# Reshaping a minibinder against a bacterial AIG2-like protein

Our target was a bacterial protein containing a gamma-glutamylcyclotransferase AIG2-like domain. The site spread across its exposed strands, taking in a neighboring helix, nearby loops and the N-terminal tail.

Target sequence: MDNSNQRLNDVFFYGLYMDEEILKNKNVEPRNKRVAFANDYQLRIGNMATLLRKKDSQAYGLVYSLTHDEIDTLYKKSGLTDYISESILVELDDGSKIATLCCILLNEPSSSESNPEYFKKLKLCMESYNLPLPTTV

Starting minibinder, 80 residues: MKKRFEDMSLEERRRYVEQLLRDHPDPDIQRALAENALDIQIAFAGFDGRAEELRRLRAEAFAALERGDYDRVVEIIAGR

Predicted starting complex, target first:
Amino acid sequence: MDNSNQRLNDVFFYGLYMDEEILKNKNVEPRNKRVAFANDYQLRIGNMATLLRKKDSQAYGLVYSLTHDEIDTLYKKSGLTDYISESILVELDDGSKIATLCCILLNEPSSSESNPEYFKKLKLCMESYNLPLPTTV
Amino acid sequence: MKKRFEDMSLEERRRYVEQLLRDHPDPDIQRALAENALDIQIAFAGFDGRAEELRRLRAEAFAALERGDYDRVVEIIAGR
């Protein structure tokens, strides 16, 4: 198994960070793009985006392969301290399943939180990748 | 209930990792999830000097995975 600094980690993106231009502007190279969905998760957009456990729901997004340093740059060095990482199993277009690193909010959004501008941007982003349109608010 | 991994007690970490693996009886999926859990620890370690320690533990965990010693893998992921 690869234990070097160049080891690639599959990361599941369900929010605006799936946008390749955003990642490249943050000095992250989005390798090995794959369409994926997480079963039994539902997208929730409060002030910030997250996934909630919800039986029979699906959350669509993209998987990219990133190095440890790229993940650290994207989440820790950029100050996104409201997120924690979880191992989430996702299904690819060919029906195969892979384990991914997925960042979700430590604290769930309260029922009064919303972010219509984020949702609008996410819909455009997901359309550009031919993903199913998101079904949350 | 969500906590940062570093804020969990040892018992909480063990239960988290054991539940993660128990939910997926396929050995290939269990191996992939164990590798991913270790990579998460290293990616979010935030410890100068501790990242090197976690990389050494990851090498031990990879060796344990190769021999099918999942009890050892759980112990390493949980932090003891």

At each step, one binder mutation was compared with the running best. All structures and binding effects were computed, and it would take experiments to confirm them.

## D48Y

We began in a binder loop, where Asp48, with no lasting target contact, became tyrosine. Predicted binding was essentially unchanged, and aspartate stayed. The ring found no steady partner either, which probably explains the indifference.

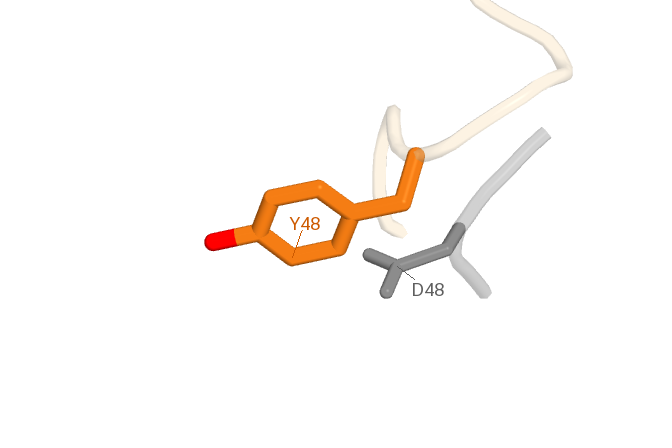
D48Y, with the old side chain gray and the new one orange; target residues, blue in close-ups, are too distant to appear here. Throughout, dashed lines are the polar contacts of just the one model drawn; only those that persist from model to model count as bonds in the text.

## E66L

Glu66, in the binder's third helix, also lacked a steady partner and was changed to leucine. This was predicted to be damaging. No reliable bound arrangement emerged, and the contacts did not explain why.

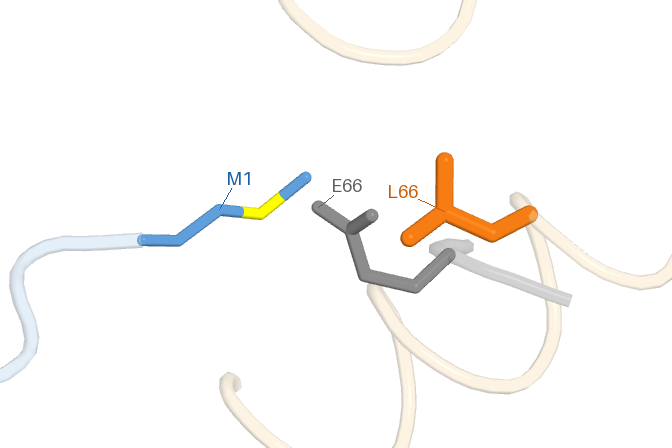
E66L, shown with the target's Met1.

## H24I

Isoleucine replaced His24, a binder loop residue resting against the target's Leu89. Predicted binding was reduced, and the binder's placement became uncertain. Although isoleucine suits a leucine neighbor chemically, its branched shape may have suited this loop poorly.

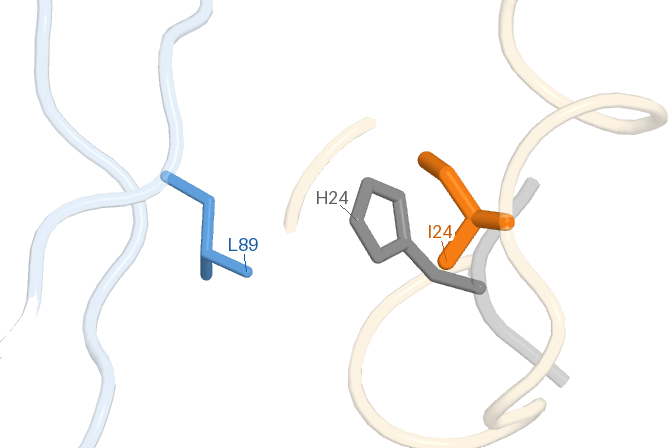
H24I beside the target's Leu89.

## R58L

Arg58, in the third helix, hydrogen-bonded to the target's Asn3 but sat near the like charge of target Arg7. Swapping it for leucine was expected to hurt. The complex could not be modelled with confidence; perhaps losing the hydrogen bond outweighed any relief from repulsion.

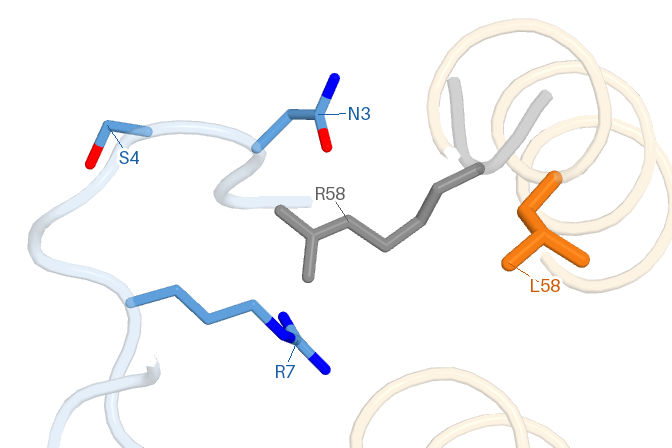
R58L with target residues Asn3, Ser4 and Arg7.

## N36Y

In the second helix, Asn36 hydrogen-bonded to the target's Ser87 and lay against its Ala99 and Thr100. With tyrosine there, predicted binding was reduced. No convincing placement was found, plausibly because the ring was too large for this close approach to the strands.

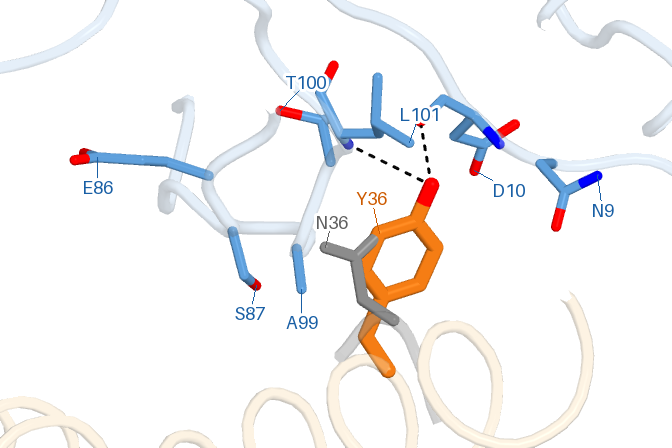
N36Y among target residues including Ser87, Ala99, Thr100 and Leu101.

## R58N

Back at Arg58, the partner of target Asn3, this step introduced asparagine. The mutation was predicted to be damaging and left the complex poorly defined. Taken with leucine, it suggested that arginine's reach and hydrogen bonding mattered together, and polarity alone was insufficient.

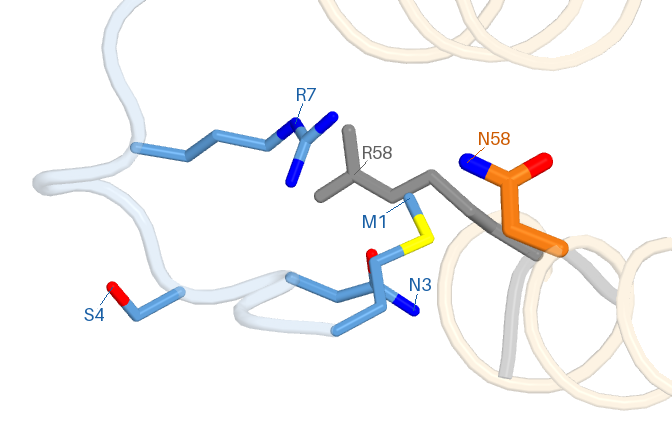
R58N with the target's Met1, Asn3, Ser4 and Arg7.

## A37Q

Ala37, in the second helix, only grazed the target's Ser87. Changing it to glutamine was predicted to be advantageous, and this variant replaced the starting design as the running best.

Gln37 hydrogen-bonded to Ser87, so the likely benefit was an amide long enough to reach that hydroxyl. Elsewhere, binder Ala43 gained contact with target His68, and binder Arg58 with target Arg7.

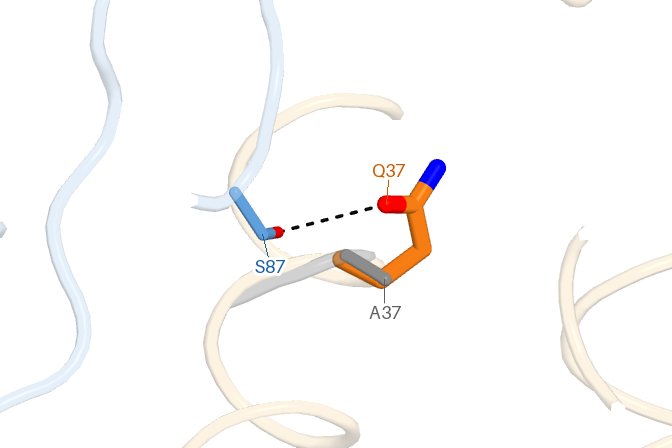
A37Q beside the target's Ser87.

## K2R

Lys2, in the binder's opening loop, lay across the target's Ile84 and Ile104. With arginine in its place, predicted binding was improved, and K2R was carried forward alongside A37Q.

Arg2 kept both contacts, added target Leu106 and formed a salt bridge with target Glu86. These gains apparently outweighed its closeness to the target's positive Arg53.

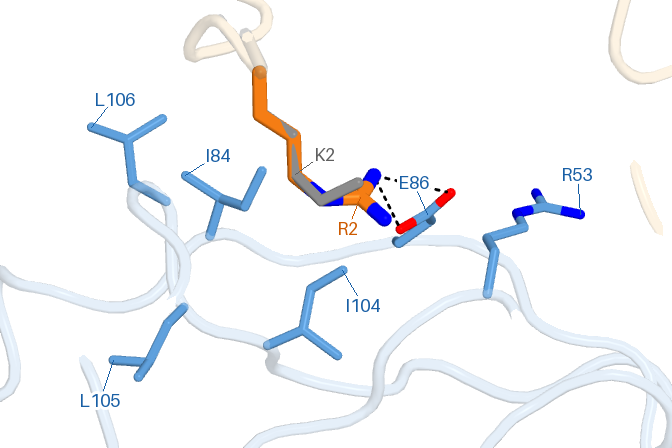
K2R with target residues including Arg53, Ile84, Glu86, Ile104 and Leu106.

## R2Q

That arginine, with its three hydrophobic partners and salt bridge, next became glutamine. The change was expected to hurt. Gln2 still touched target Ile84 and Leu106 but lost Ile104 and Glu86, while binder Arg58 lost its hydrogen bond and packing at the target's tail. A shorter, neutral side chain seemed unable to span the patch.

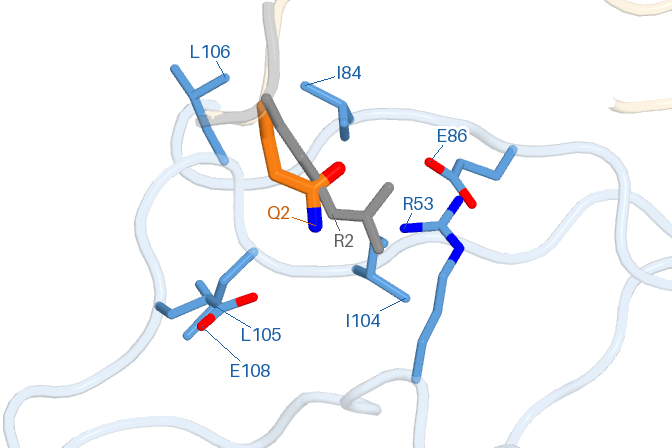
R2Q with target residues including Ile84, Glu86, Ile104 and Leu106.

## G46W

Tryptophan replaced Gly46, a binder loop residue without a persistent target contact. Predicted binding was reduced.

Trp46 did meet target Asn5 and hydrogen-bond to Asp69, and binder Phe47 reached target Asp72. However, binder His24 lost target Leu89, and binder Ile40 lost target Ser87. The new contacts may have come at the expense of seating on the strands.

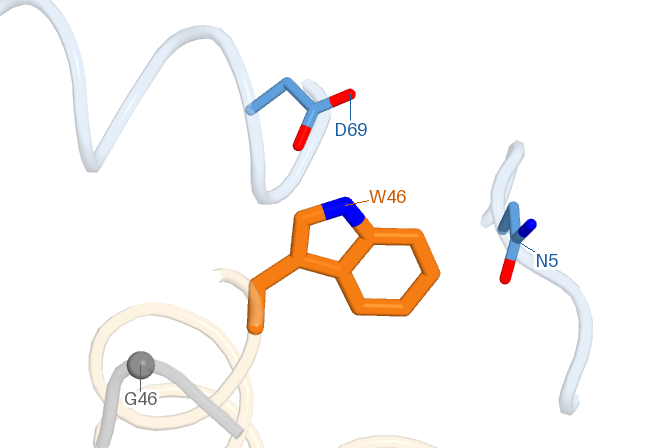
G46W with the target's Asn5 and Asp69.

## I40K

Ile40, in the second helix, nestled against the target's Glu86, Ser87 and Leu101. Lysine here was predicted to be damaging. It retained Leu101 and hydrogen-bonded to the backbone of target Ser85, but gave up the other two contacts. Placing a charge against a hydrophobic neighbor probably cost more than the bond returned.

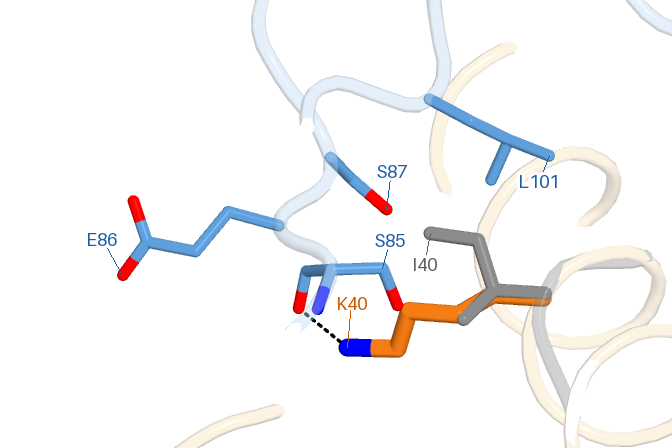
I40K with target residues Ser85, Glu86, Ser87 and Leu101.

## N36D

Binder Asn36, still bonded to target Ser87 and touching Ala99 and Thr100, became aspartate. This was predicted to be tolerated, with no clear gain, so the running best kept asparagine.

Asp36 preserved those contacts and added a hydrogen bond to the backbone of target Leu101. Set beside tyrosine, it suggested that compact, polar character mattered more here than charge.

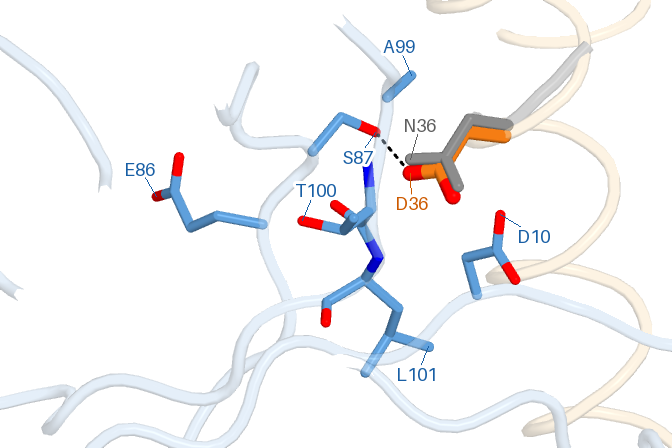
N36D among target residues including Ser87, Ala99, Thr100 and Leu101.

## R2I

This step put isoleucine in place of Arg2, which covered target Ile84, Ile104 and Leu106 and paired with Glu86. Predicted binding was reduced. Like glutamine, Ile2 held only Ile84 and Leu106, so hydrophobicity apparently could not replace length and charge.

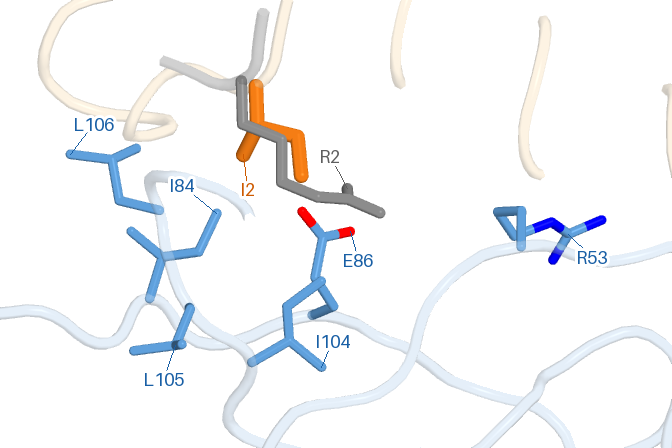
R2I with target residues including Ile84, Glu86, Ile104 and Leu106.

## L33W

Leu33, in the second helix, leaned on the target's Ala99. Mutation to tryptophan was predicted to be severely damaging. The binder could no longer be placed reliably, perhaps because the broad indole ring kept the helix from settling against the strand.

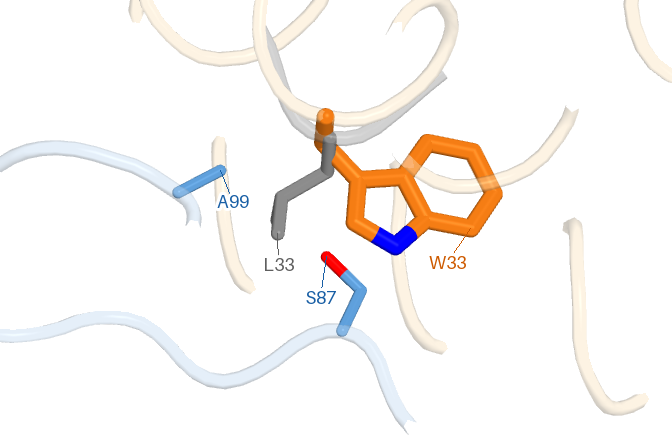
L33W with the target's Ser87 and Ala99.

## R2F

Phenylalanine then replaced Arg2, on the hydrophobic patch beside its salt-bridge partner, target Glu86. This mutation was expected to hurt.

The ring touched target Ile84, Glu86 and Ile104, but missed Leu106 and could form no salt bridge. Binder Leu20 and Ile40 also lost contact with target Ser87. Across the residues compared here, arginine's combination of reach and a broad, charged tip seemed the best fit.

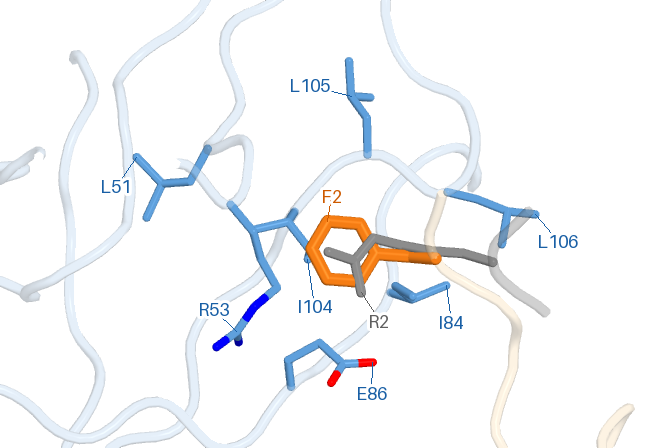
R2F with target residues including Ile84, Glu86, Ile104 and Leu106.

## A43G

Ala43, at the end of the second helix, contacted the target's His68 and Ile71. When it became glycine, predicted binding was greatly improved, and A43G joined the running best.

Gly43 itself only brushed His68, but neighboring Phe44 now rested against that histidine. Binder Tyr16 gained a hydrogen bond to target Glu86, and binder Phe62 reached target Asn3. Removing the methyl group may have let the binder settle differently. There were losses too: the binder's Arg2 salt bridge, its Arg4 bond to the backbone of target Tyr83, and its His24 contact with target Leu89.

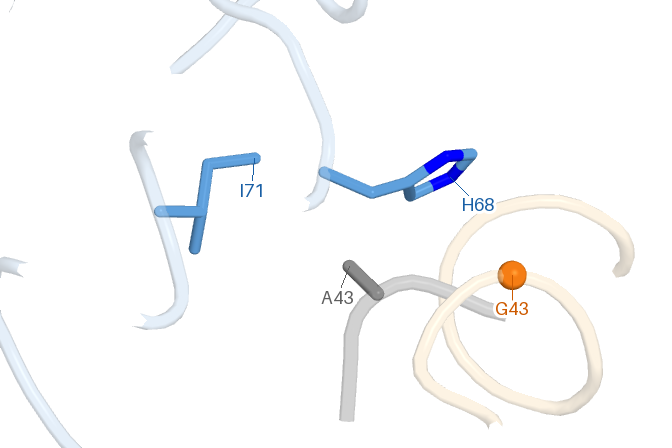
A43G with the target's His68 and Ile71.

## L54F

Leu54, in the third helix, had no regular target partner and became phenylalanine. This was expected to hurt badly, and leucine stayed.

Phe54 reached target Asn3 and Arg7, while binder Phe62 lost both and binder Asp39 lost target Asn9. Some strand contacts returned, including the Arg2 salt bridge. The two rings may have competed for the tail, though the contacts hardly explained so large an effect.

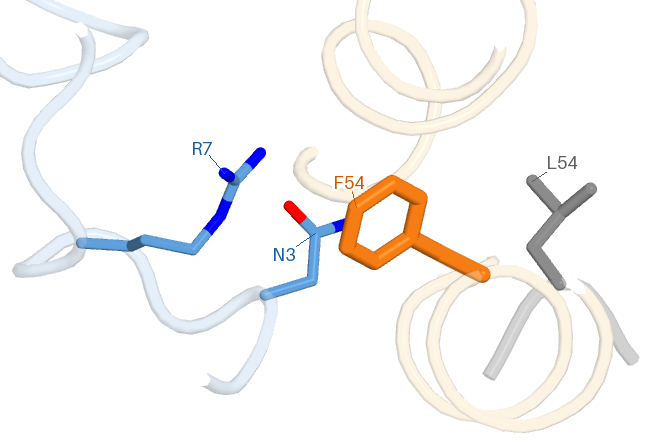
L54F with the target's Asn3 and Arg7.

## K2R, A37Q and A43G together

The best design overall carried these three mutations. Its predicted binding was greatly improved over the start, and its interface was modelled with confidence.

Final sequence: MRKRFEDMSLEERRRYVEQLLRDHPDPDIQRALAENQLDIQIGFAGFDGRAEELRRLRAEAFAALERGDYDRVVEIIAGR

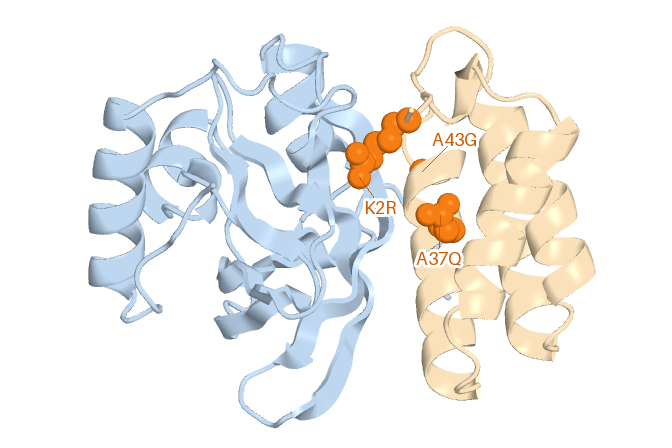
The final complex, with the target pale blue, the binder pale orange and the changes from the start marked by orange spheres.

## What the predictions favored

So what did this target want? The predictions favored a helix fitted closely to its strands. Medium-sized hydrophobic side chains at binder positions 29, 33 and 40 met target Leu89, Ala99 and Leu101. A compact polar residue at 36 and glutamine at 37 shared target Ser87, and glycine at 43 accompanied an aromatic Phe44 against target His68, Ile71 and Leu101.

Around that core, they favored arginine at binder position 2, over target Ile84 and Ile104, although its salt bridge did not persist. Arginine was also preferred at 58, reaching target Asn3. Binder Glu35 and Asp39 paired with target Arg7, and binder Phe62 covered the tail, but these were never varied.

The predictions argued against large rings at binder positions 33, 36, 46 and 54, lysine at 40, and the hydrophobic swaps tried at 24, 58 and 66. Extra contacts alone were a poor guide: the largest predicted gain came from taking a methyl group away.